# Shaping a nanobody against an Endozoicomonas DUF1971 protein

A proline, the second of a back-to-back pair, begins a short helix on the target, a DUF1971 domain-containing protein from Endozoicomonas. Our binder, a nanobody, sits against this helix and the neighbouring loops. Every structure and change in binding here is computed, and none has been checked by measurement.

Target sequence: MNSLPDHVMAYKKTPVFTQGSMPPGLLKTHKTKQGVWGVLSVLEGSVVFCPEQEDAKKIKLSAGDQWVIQPDQEHHLELDGLVSCYVEFYK

Starting nanobody: QVQLQESGGGLVQAGGSLRLSCAASGNTRSIDATGWYRQAPGKEREFVAGISRRGSFYADSVKGRFTISRDNAKNTVYLQMNSLKPEDTAVYYCAADLEGEPPAYWGQGTQVTVSS

A model of the two together, with the target as the first chain:
Amino acid sequence: MNSLPDHVMAYKKTPVFTQGSMPPGLLKTHKTKQGVWGVLSVLEGSVVFCPEQEDAKKIKLSAGDQWVIQPDQEHHLELDGLVSCYVEFYK
Amino acid sequence: QVQLQESGGGLVQAGGSLRLSCAASGNTRSIDATGWYRQAPGKEREFVAGISRRGSFYADSVKGRFTISRDNAKNTVYLQMNSLKPEDTAVYYCAADLEGEPPAYWGQGTQVTVSS
């Protein structure tokens, strides 16, 4: 189950990003700060979530989808056209 | 807390080269990644190239022609643009994000015009 633990609380939300404003750090292998969960929410279009772990599958996220980003999970986003999305951080 | 200033744009004939510079000031130690984006008239801004501690990465349209690099002593990121084509004509922007702090900070842009 890809869900947040019951004990974490939201503390920061990014602005909405598009394919033309996506921060460069999200497009190359990175992870959240220690102990920080993220929830990626896609408002329009699509983006691909790419975990870096061996055997992990890329996940295409479309409008209305959300994805929980775990602490210490190295990943990056791949642009595949138009997108509007944002991330909310929990700890 | 970070200011970015692009320079090095201008007019160049097709097949030519330019090097763009993105100079950072302010809280530069917190910069995690820096990227170049471009916007042609009437088009949406698009990603061109980026650099972080994990390496450099490029849009498919510029691979093999453009090279991004960093000079940490000068807090400056460069975009070397070779084999320029008229379709590379655009305003080029640099952007940098701080560790643990998306969104990115943006420069004002520098015009690149490639004539045939």

Numbering runs sequentially along each chain, without an antibody scheme. Each round makes replacements in the binder and is compared with the reference, the best design so far.

## The CDR2 edge

Is Gly55Ser likely to hurt the interaction with the target?

Result: Yes, it is predicted to hurt. The CDR2 glycine grazes target Lys28, while serine makes no lasting contact. Binder Asp32 gains a salt bridge to Lys28, but binder Arg54 loses its packing on Lys28 and Thr29 and its salt bridge to target Glu74, perhaps the costlier side of the trade.

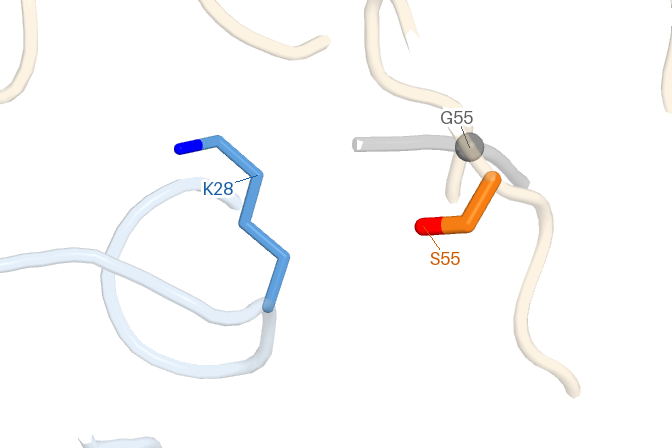
Gly55Ser beside Lys28, with the old side chain gray, the new one orange and target residues blue. In every panel, a dashed line is a polar contact in that particular model; the description keeps to bonds found in a majority of the models.

## Around the proline pair

Does Asp97Asn + Pro103Glu strengthen the binder's hold?

Result: Yes, modelled binding strengthens, and this becomes the reference. In CDR3, Asn97 keeps the hydrogen bond to the target's Gly25 backbone but gives up packing on Pro23 and Pro24. Glu103 stays on target Pro15 and leaves Phe17. Lost packing hardly explains a gain; a neutral amide may suit the nonpolar surroundings of position 97, though neither replacement is tested alone.

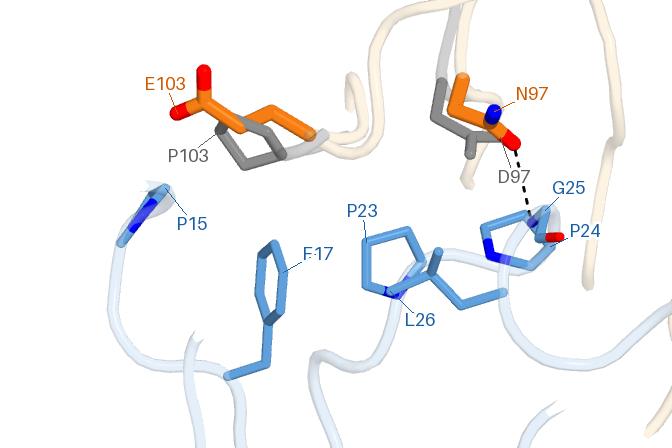
Asp97Asn + Pro103Glu with target Pro15, Phe17 and Pro23 to Leu26.

Does Ser52Tyr + Arg54Gln + Asn97Arg give better affinity than the reference?

Result: No, predicted affinity is far poorer, and no reliable binding pose emerges. The replacements enlarge a residue beside target Lys28, remove the charge paired with Glu74, and put a long cation where asparagine bonds to Gly25. Any could be responsible.

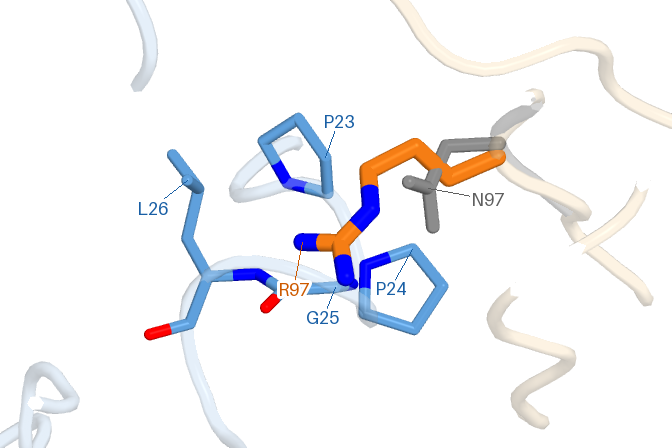
Asn97Arg laid onto the earlier design's pose, near target Pro23 to Leu26.

Is Asp32Gly + Gly35Asp an upgrade?

Result: No, a large predicted downgrade, with the binder's placement left uncertain. These CDR1 positions only brush target Gly25 and Pro24, respectively. Aspartate at 35 may force a charge into a tight, nonpolar space, but losing Asp32 could matter too.

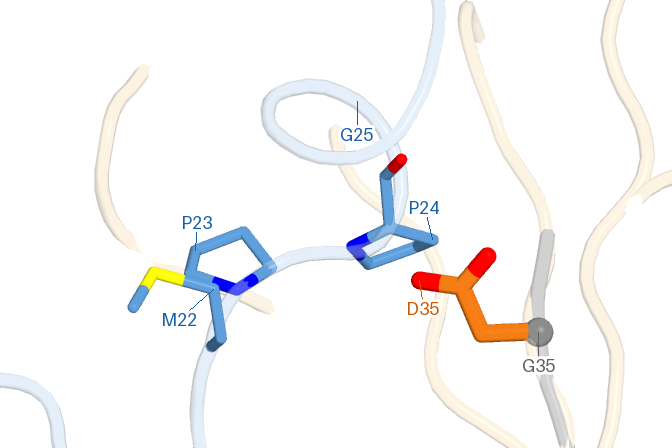
Gly35Asp laid onto the earlier design's pose, near target Met22 to Gly25.

Would Ser56Phe + Ala95Phe harm the interaction?

Result: Yes, severely in the prediction, which finds no convincing complex. Binder Ser56 lies just within reach of target Lys28, and Ala95 of Pro24. A faint contact need not mean spare room, and either ring might crowd the interface.

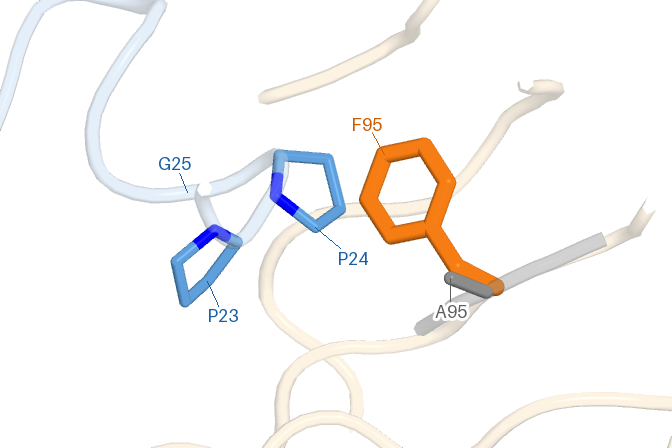
Ala95Phe laid onto the earlier design's pose, near target Pro23, Pro24 and Gly25.

## The helix and the patch beside it

Does Gly55Phe + Phe57Glu + Pro102Lys tighten the grip?

Result: No, computed binding is much weaker, without a dependable pose. In the reference, Gly55 has no stable contact, Phe57 rests on target Leu27 and Lys28, and Pro102 on Thr14 and Phe89. Trading that packing for charges may be costly, although the new ring at 55 could share the blame.

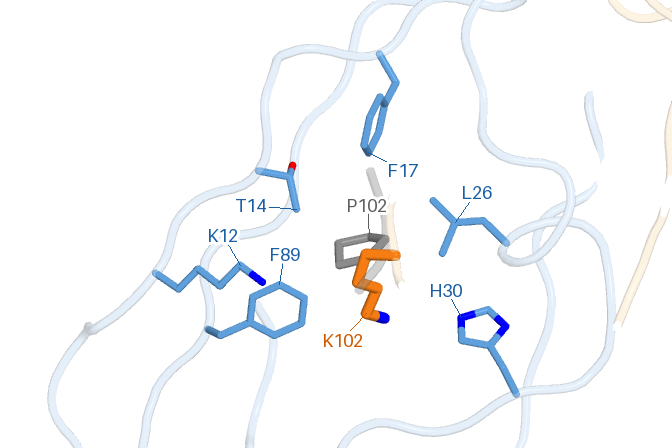
Pro102Lys with target Lys12, Thr14, Phe17, Leu26, His30 and Phe89.

Does Phe57Tyr improve on the reference's affinity?

Result: Yes, predicted affinity is better, and the replacement is kept. The ring still lies on target Leu27 and Lys28, and tyrosine adds a hydrogen bond to the Pro24 backbone. Its hydroxyl plausibly supplies the gain without disturbing the packing.

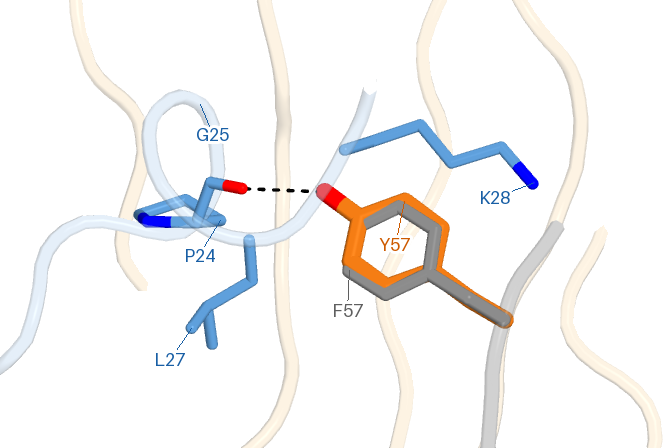
Phe57Tyr with target Pro24, Gly25, Leu27 and Lys28.

Does Ser56Asp + Ala104Leu count as an upgrade?

Result: No, it models as a major downgrade. Asp56 gains a backbone hydrogen bond with target Lys28, and Leu104 extends alanine's packing on Pro23 to Ser21. However, binder Tyr57 loses its hydrogen bond, Arg54 leaves Lys28 and Pro102 leaves Phe89. The local gains seem to come at the expense of the wider fit.

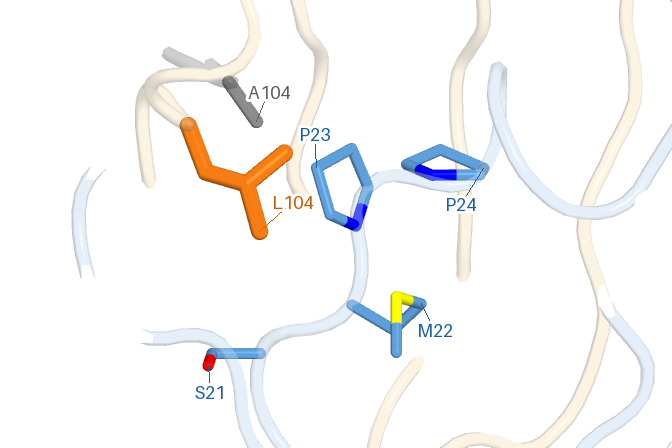
Ala104Leu with target Ser21 to Pro24.

Should we expect Gly55Ser + Pro102Phe + Ala104Asn to hurt the interaction?

Result: No, the prediction says it helps, and all three enter the reference. Phe102 keeps proline's contacts with target Thr14, Leu26 and Phe89 and also reaches Lys12 and Phe17. Asn104 stays on Pro23 and adds a hydrogen bond to the Ser21 backbone.

Ser55 scarcely meets Lys28, and again binder Arg54 lets go while Asp32 forms its salt bridge. Since Gly55Ser fares worse alone, the CDR3 replacements are the likelier source of the gain.

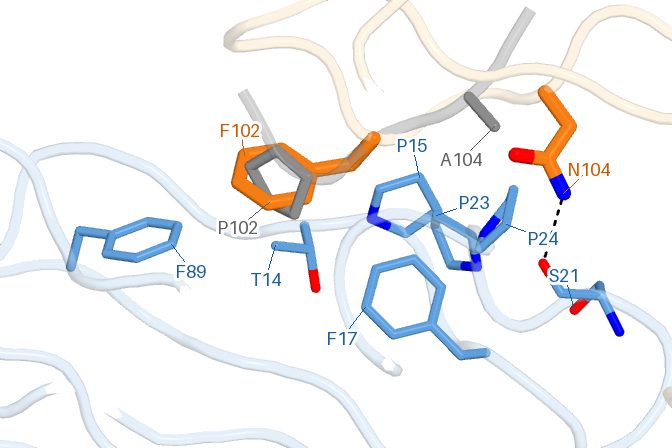
Pro102Phe + Ala104Asn with target Thr14, Pro15, Phe17, Ser21, Pro23, Pro24 and Phe89.

Does Ala33Pro + Tyr57Arg + Gly100Arg make the binder hold on more firmly?

Result: No, predicted binding drops steeply and the pose becomes unreliable. Proline constrains the backbone where Ala33 meets target Pro24, Arg57 removes the ring from Leu27, and Arg100 brings positive charge toward Lys12. Their effects cannot be separated.

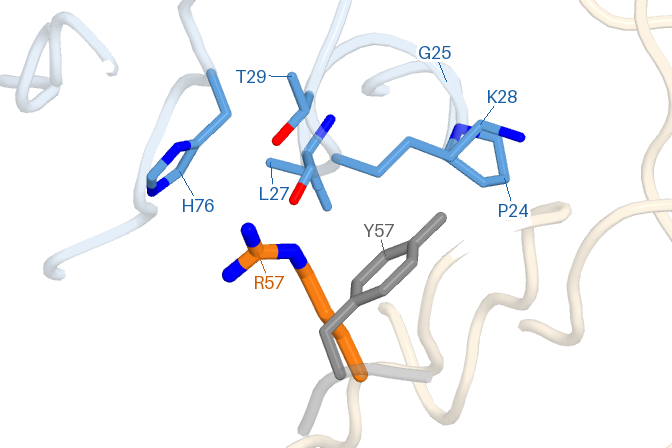
Tyr57Arg with target Pro24, Gly25, Leu27, Lys28, Thr29 and His76.

Does Tyr57Phe offer better affinity than the reference?

Result: No, computed affinity is about equal, so tyrosine stays. The hydrogen bond to target Pro24 disappears while packing on Leu27 and Lys28 remains. The hydroxyl's earlier benefit apparently depends on the rest of the design, making the ring the more consistent feature.

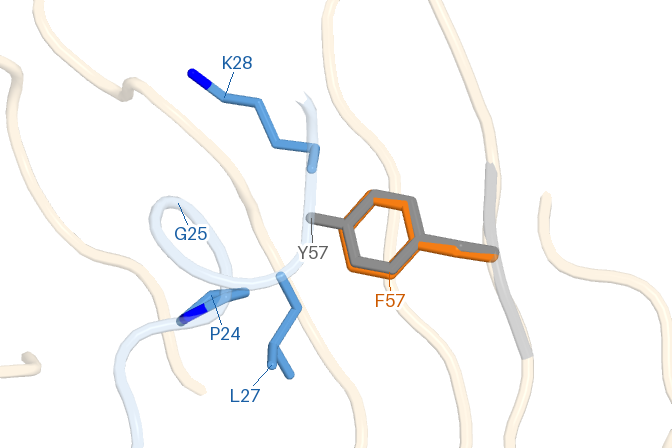
Tyr57Phe with target Pro24, Gly25, Leu27 and Lys28.

## CDR1 and CDR3 on either side of the helix

Is Asp32Asn a step up?

Result: No, it is predicted to be a long step down. Asparagine loses the salt bridge to target Lys28 and only skims it and Gly25, while binder Gly100 picks up a backbone hydrogen bond with Lys12. Because the two side chains are similar in shape, the missing negative charge is the likely cause.

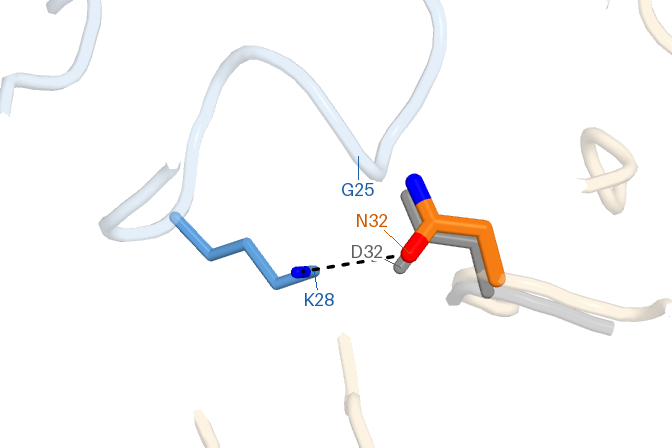
Asp32Asn with target Gly25 and Lys28.

Is Gly35Lys + Phe102Trp likely to damage the interaction?

Result: Yes, the expected damage is large, and no trustworthy pose is found. Lysine adds length and charge beside target Pro24, while tryptophan may overfill the patch around Phe17, Leu26 and Phe89. Both charged replacements at 35 accompany large losses, but neither comes alone.

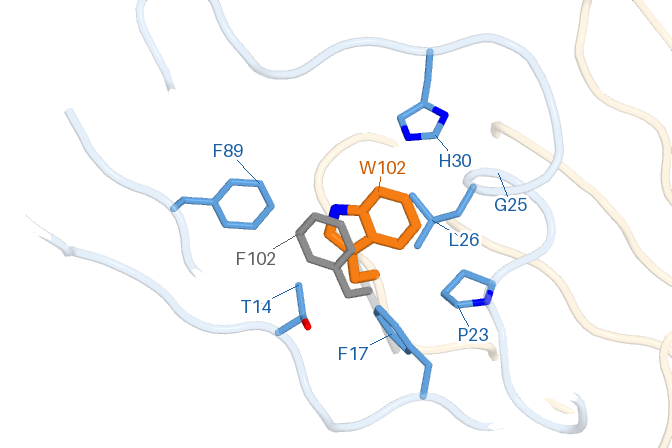
Phe102Trp laid onto the earlier design's pose, near target Thr14, Phe17, Leu26 and Phe89.

Does Ala33Phe strengthen the hold on the target?

Result: No, modelled binding weakens greatly, with no settled placement. Alanine's methyl group already rests against target Pro24, so a phenyl ring probably has nowhere to go.

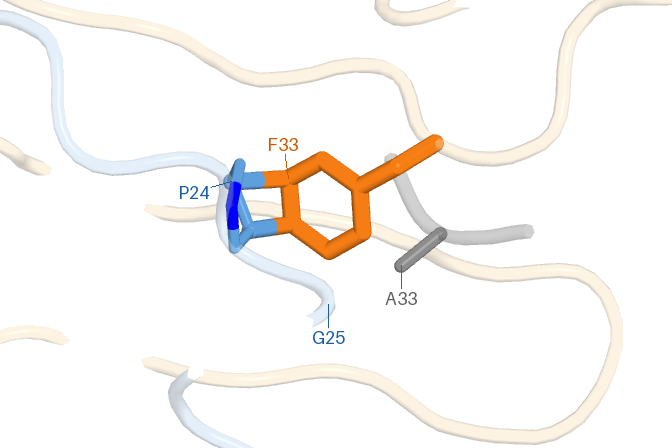
Ala33Phe with target Pro24 and Gly25.

Does Asp32Pro + Tyr57Arg raise affinity above the reference?

Result: No, predicted affinity is much poorer. Pro32 touches target Lys28 but cannot form a salt bridge. Arg57 bonds to the Leu27 backbone and lies against His76, abandoning tyrosine's packing and its bond to Pro24. Losing the charge at 32 might suffice, so arginine's share is unclear.

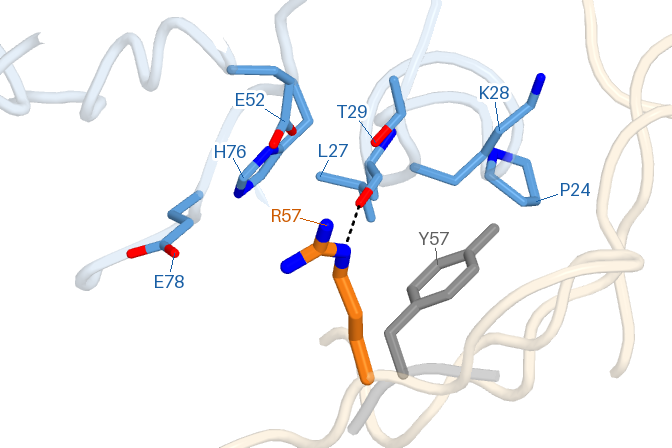
Tyr57Arg with target Pro24, Leu27, Lys28, Thr29, Glu52, His76 and Glu78.

Is Phe102Asp an upgrade?

Result: No, more of a predicted sidegrade, and phenylalanine remains. Aspartate leaves target Phe17, Leu26 and Phe89, but forms a salt bridge with Lys12 and packs on Thr14 and Pro15. Charge pairing seems to compensate for the lost hydrophobic contact.

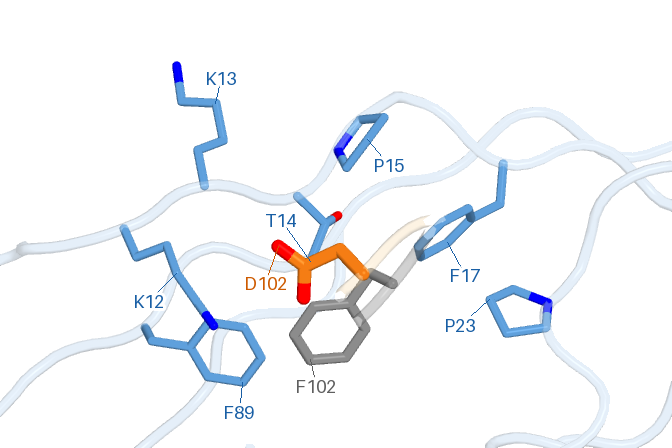
Phe102Asp with target Lys12 to Pro15, Phe17, Pro23 and Phe89.

Could Asn104Trp hurt the interaction?

Result: Yes, the computed loss is large, and no credible pose remains. Asparagine fits against target Pro23 while bonding to the Ser21 backbone. Tryptophan is probably too bulky here, which would also fit the earlier loss with the design containing Leu104.

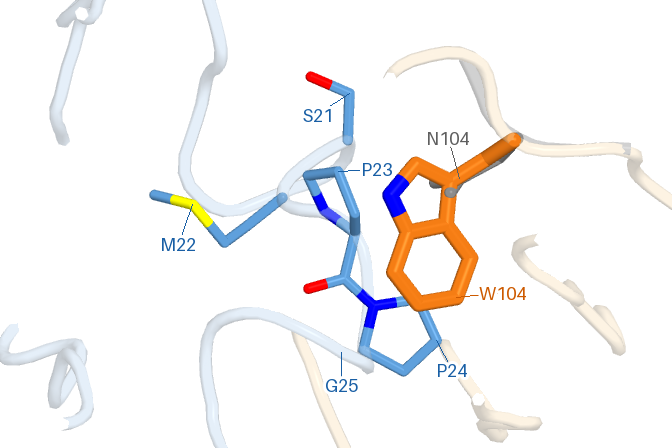
Asn104Trp laid onto the earlier design's pose, near target Ser21 to Gly25.

## The whole interface

The best design carries Gly55Ser + Phe57Tyr + Asp97Asn + Pro102Phe + Pro103Glu + Ala104Asn. It is predicted to bind far better than the start, with a confidently modelled interface.

Final nanobody: QVQLQESGGGLVQAGGSLRLSCAASGNTRSIDATGWYRQAPGKEREFVAGISRRSSYYADSVKGRFTISRDNAKNTVYLQMNSLKPEDTAVYYCAANLEGEFENYWGQGTQVTVSS

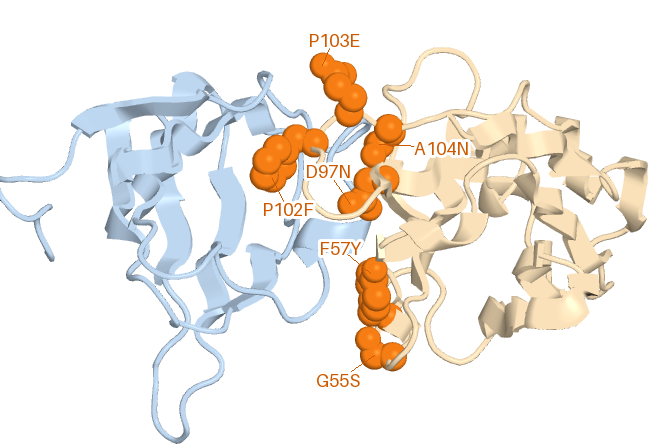
The final complex, with the target pale blue, the binder pale orange and side chains that differ from the start as orange spheres.

The predictions favor a close fit around target Pro23 and Pro24, with a small residue at binder position 33 and modest polar ones, Asn97 and Asn104, bonding to the nearby backbone. Binder Tyr37 and Arg45 add backbone bonds at target Met22 and Gly20, and Phe47 covers Leu27, though these framework positions are never varied.

At target Leu27 and Lys28, the models prefer an aromatic ring at binder position 57 and a negative charge at 32. Position 102 can either cover the hydrophobic patch with phenylalanine or pair with target Lys12 through aspartate.

The clearest things to avoid, by prediction, are bulk at 33 or 104 and neutralizing Asp32. Charge at 35, a ring at 95 and replacing the ring at 57 with a charge also look risky, though that evidence comes only from combined replacements.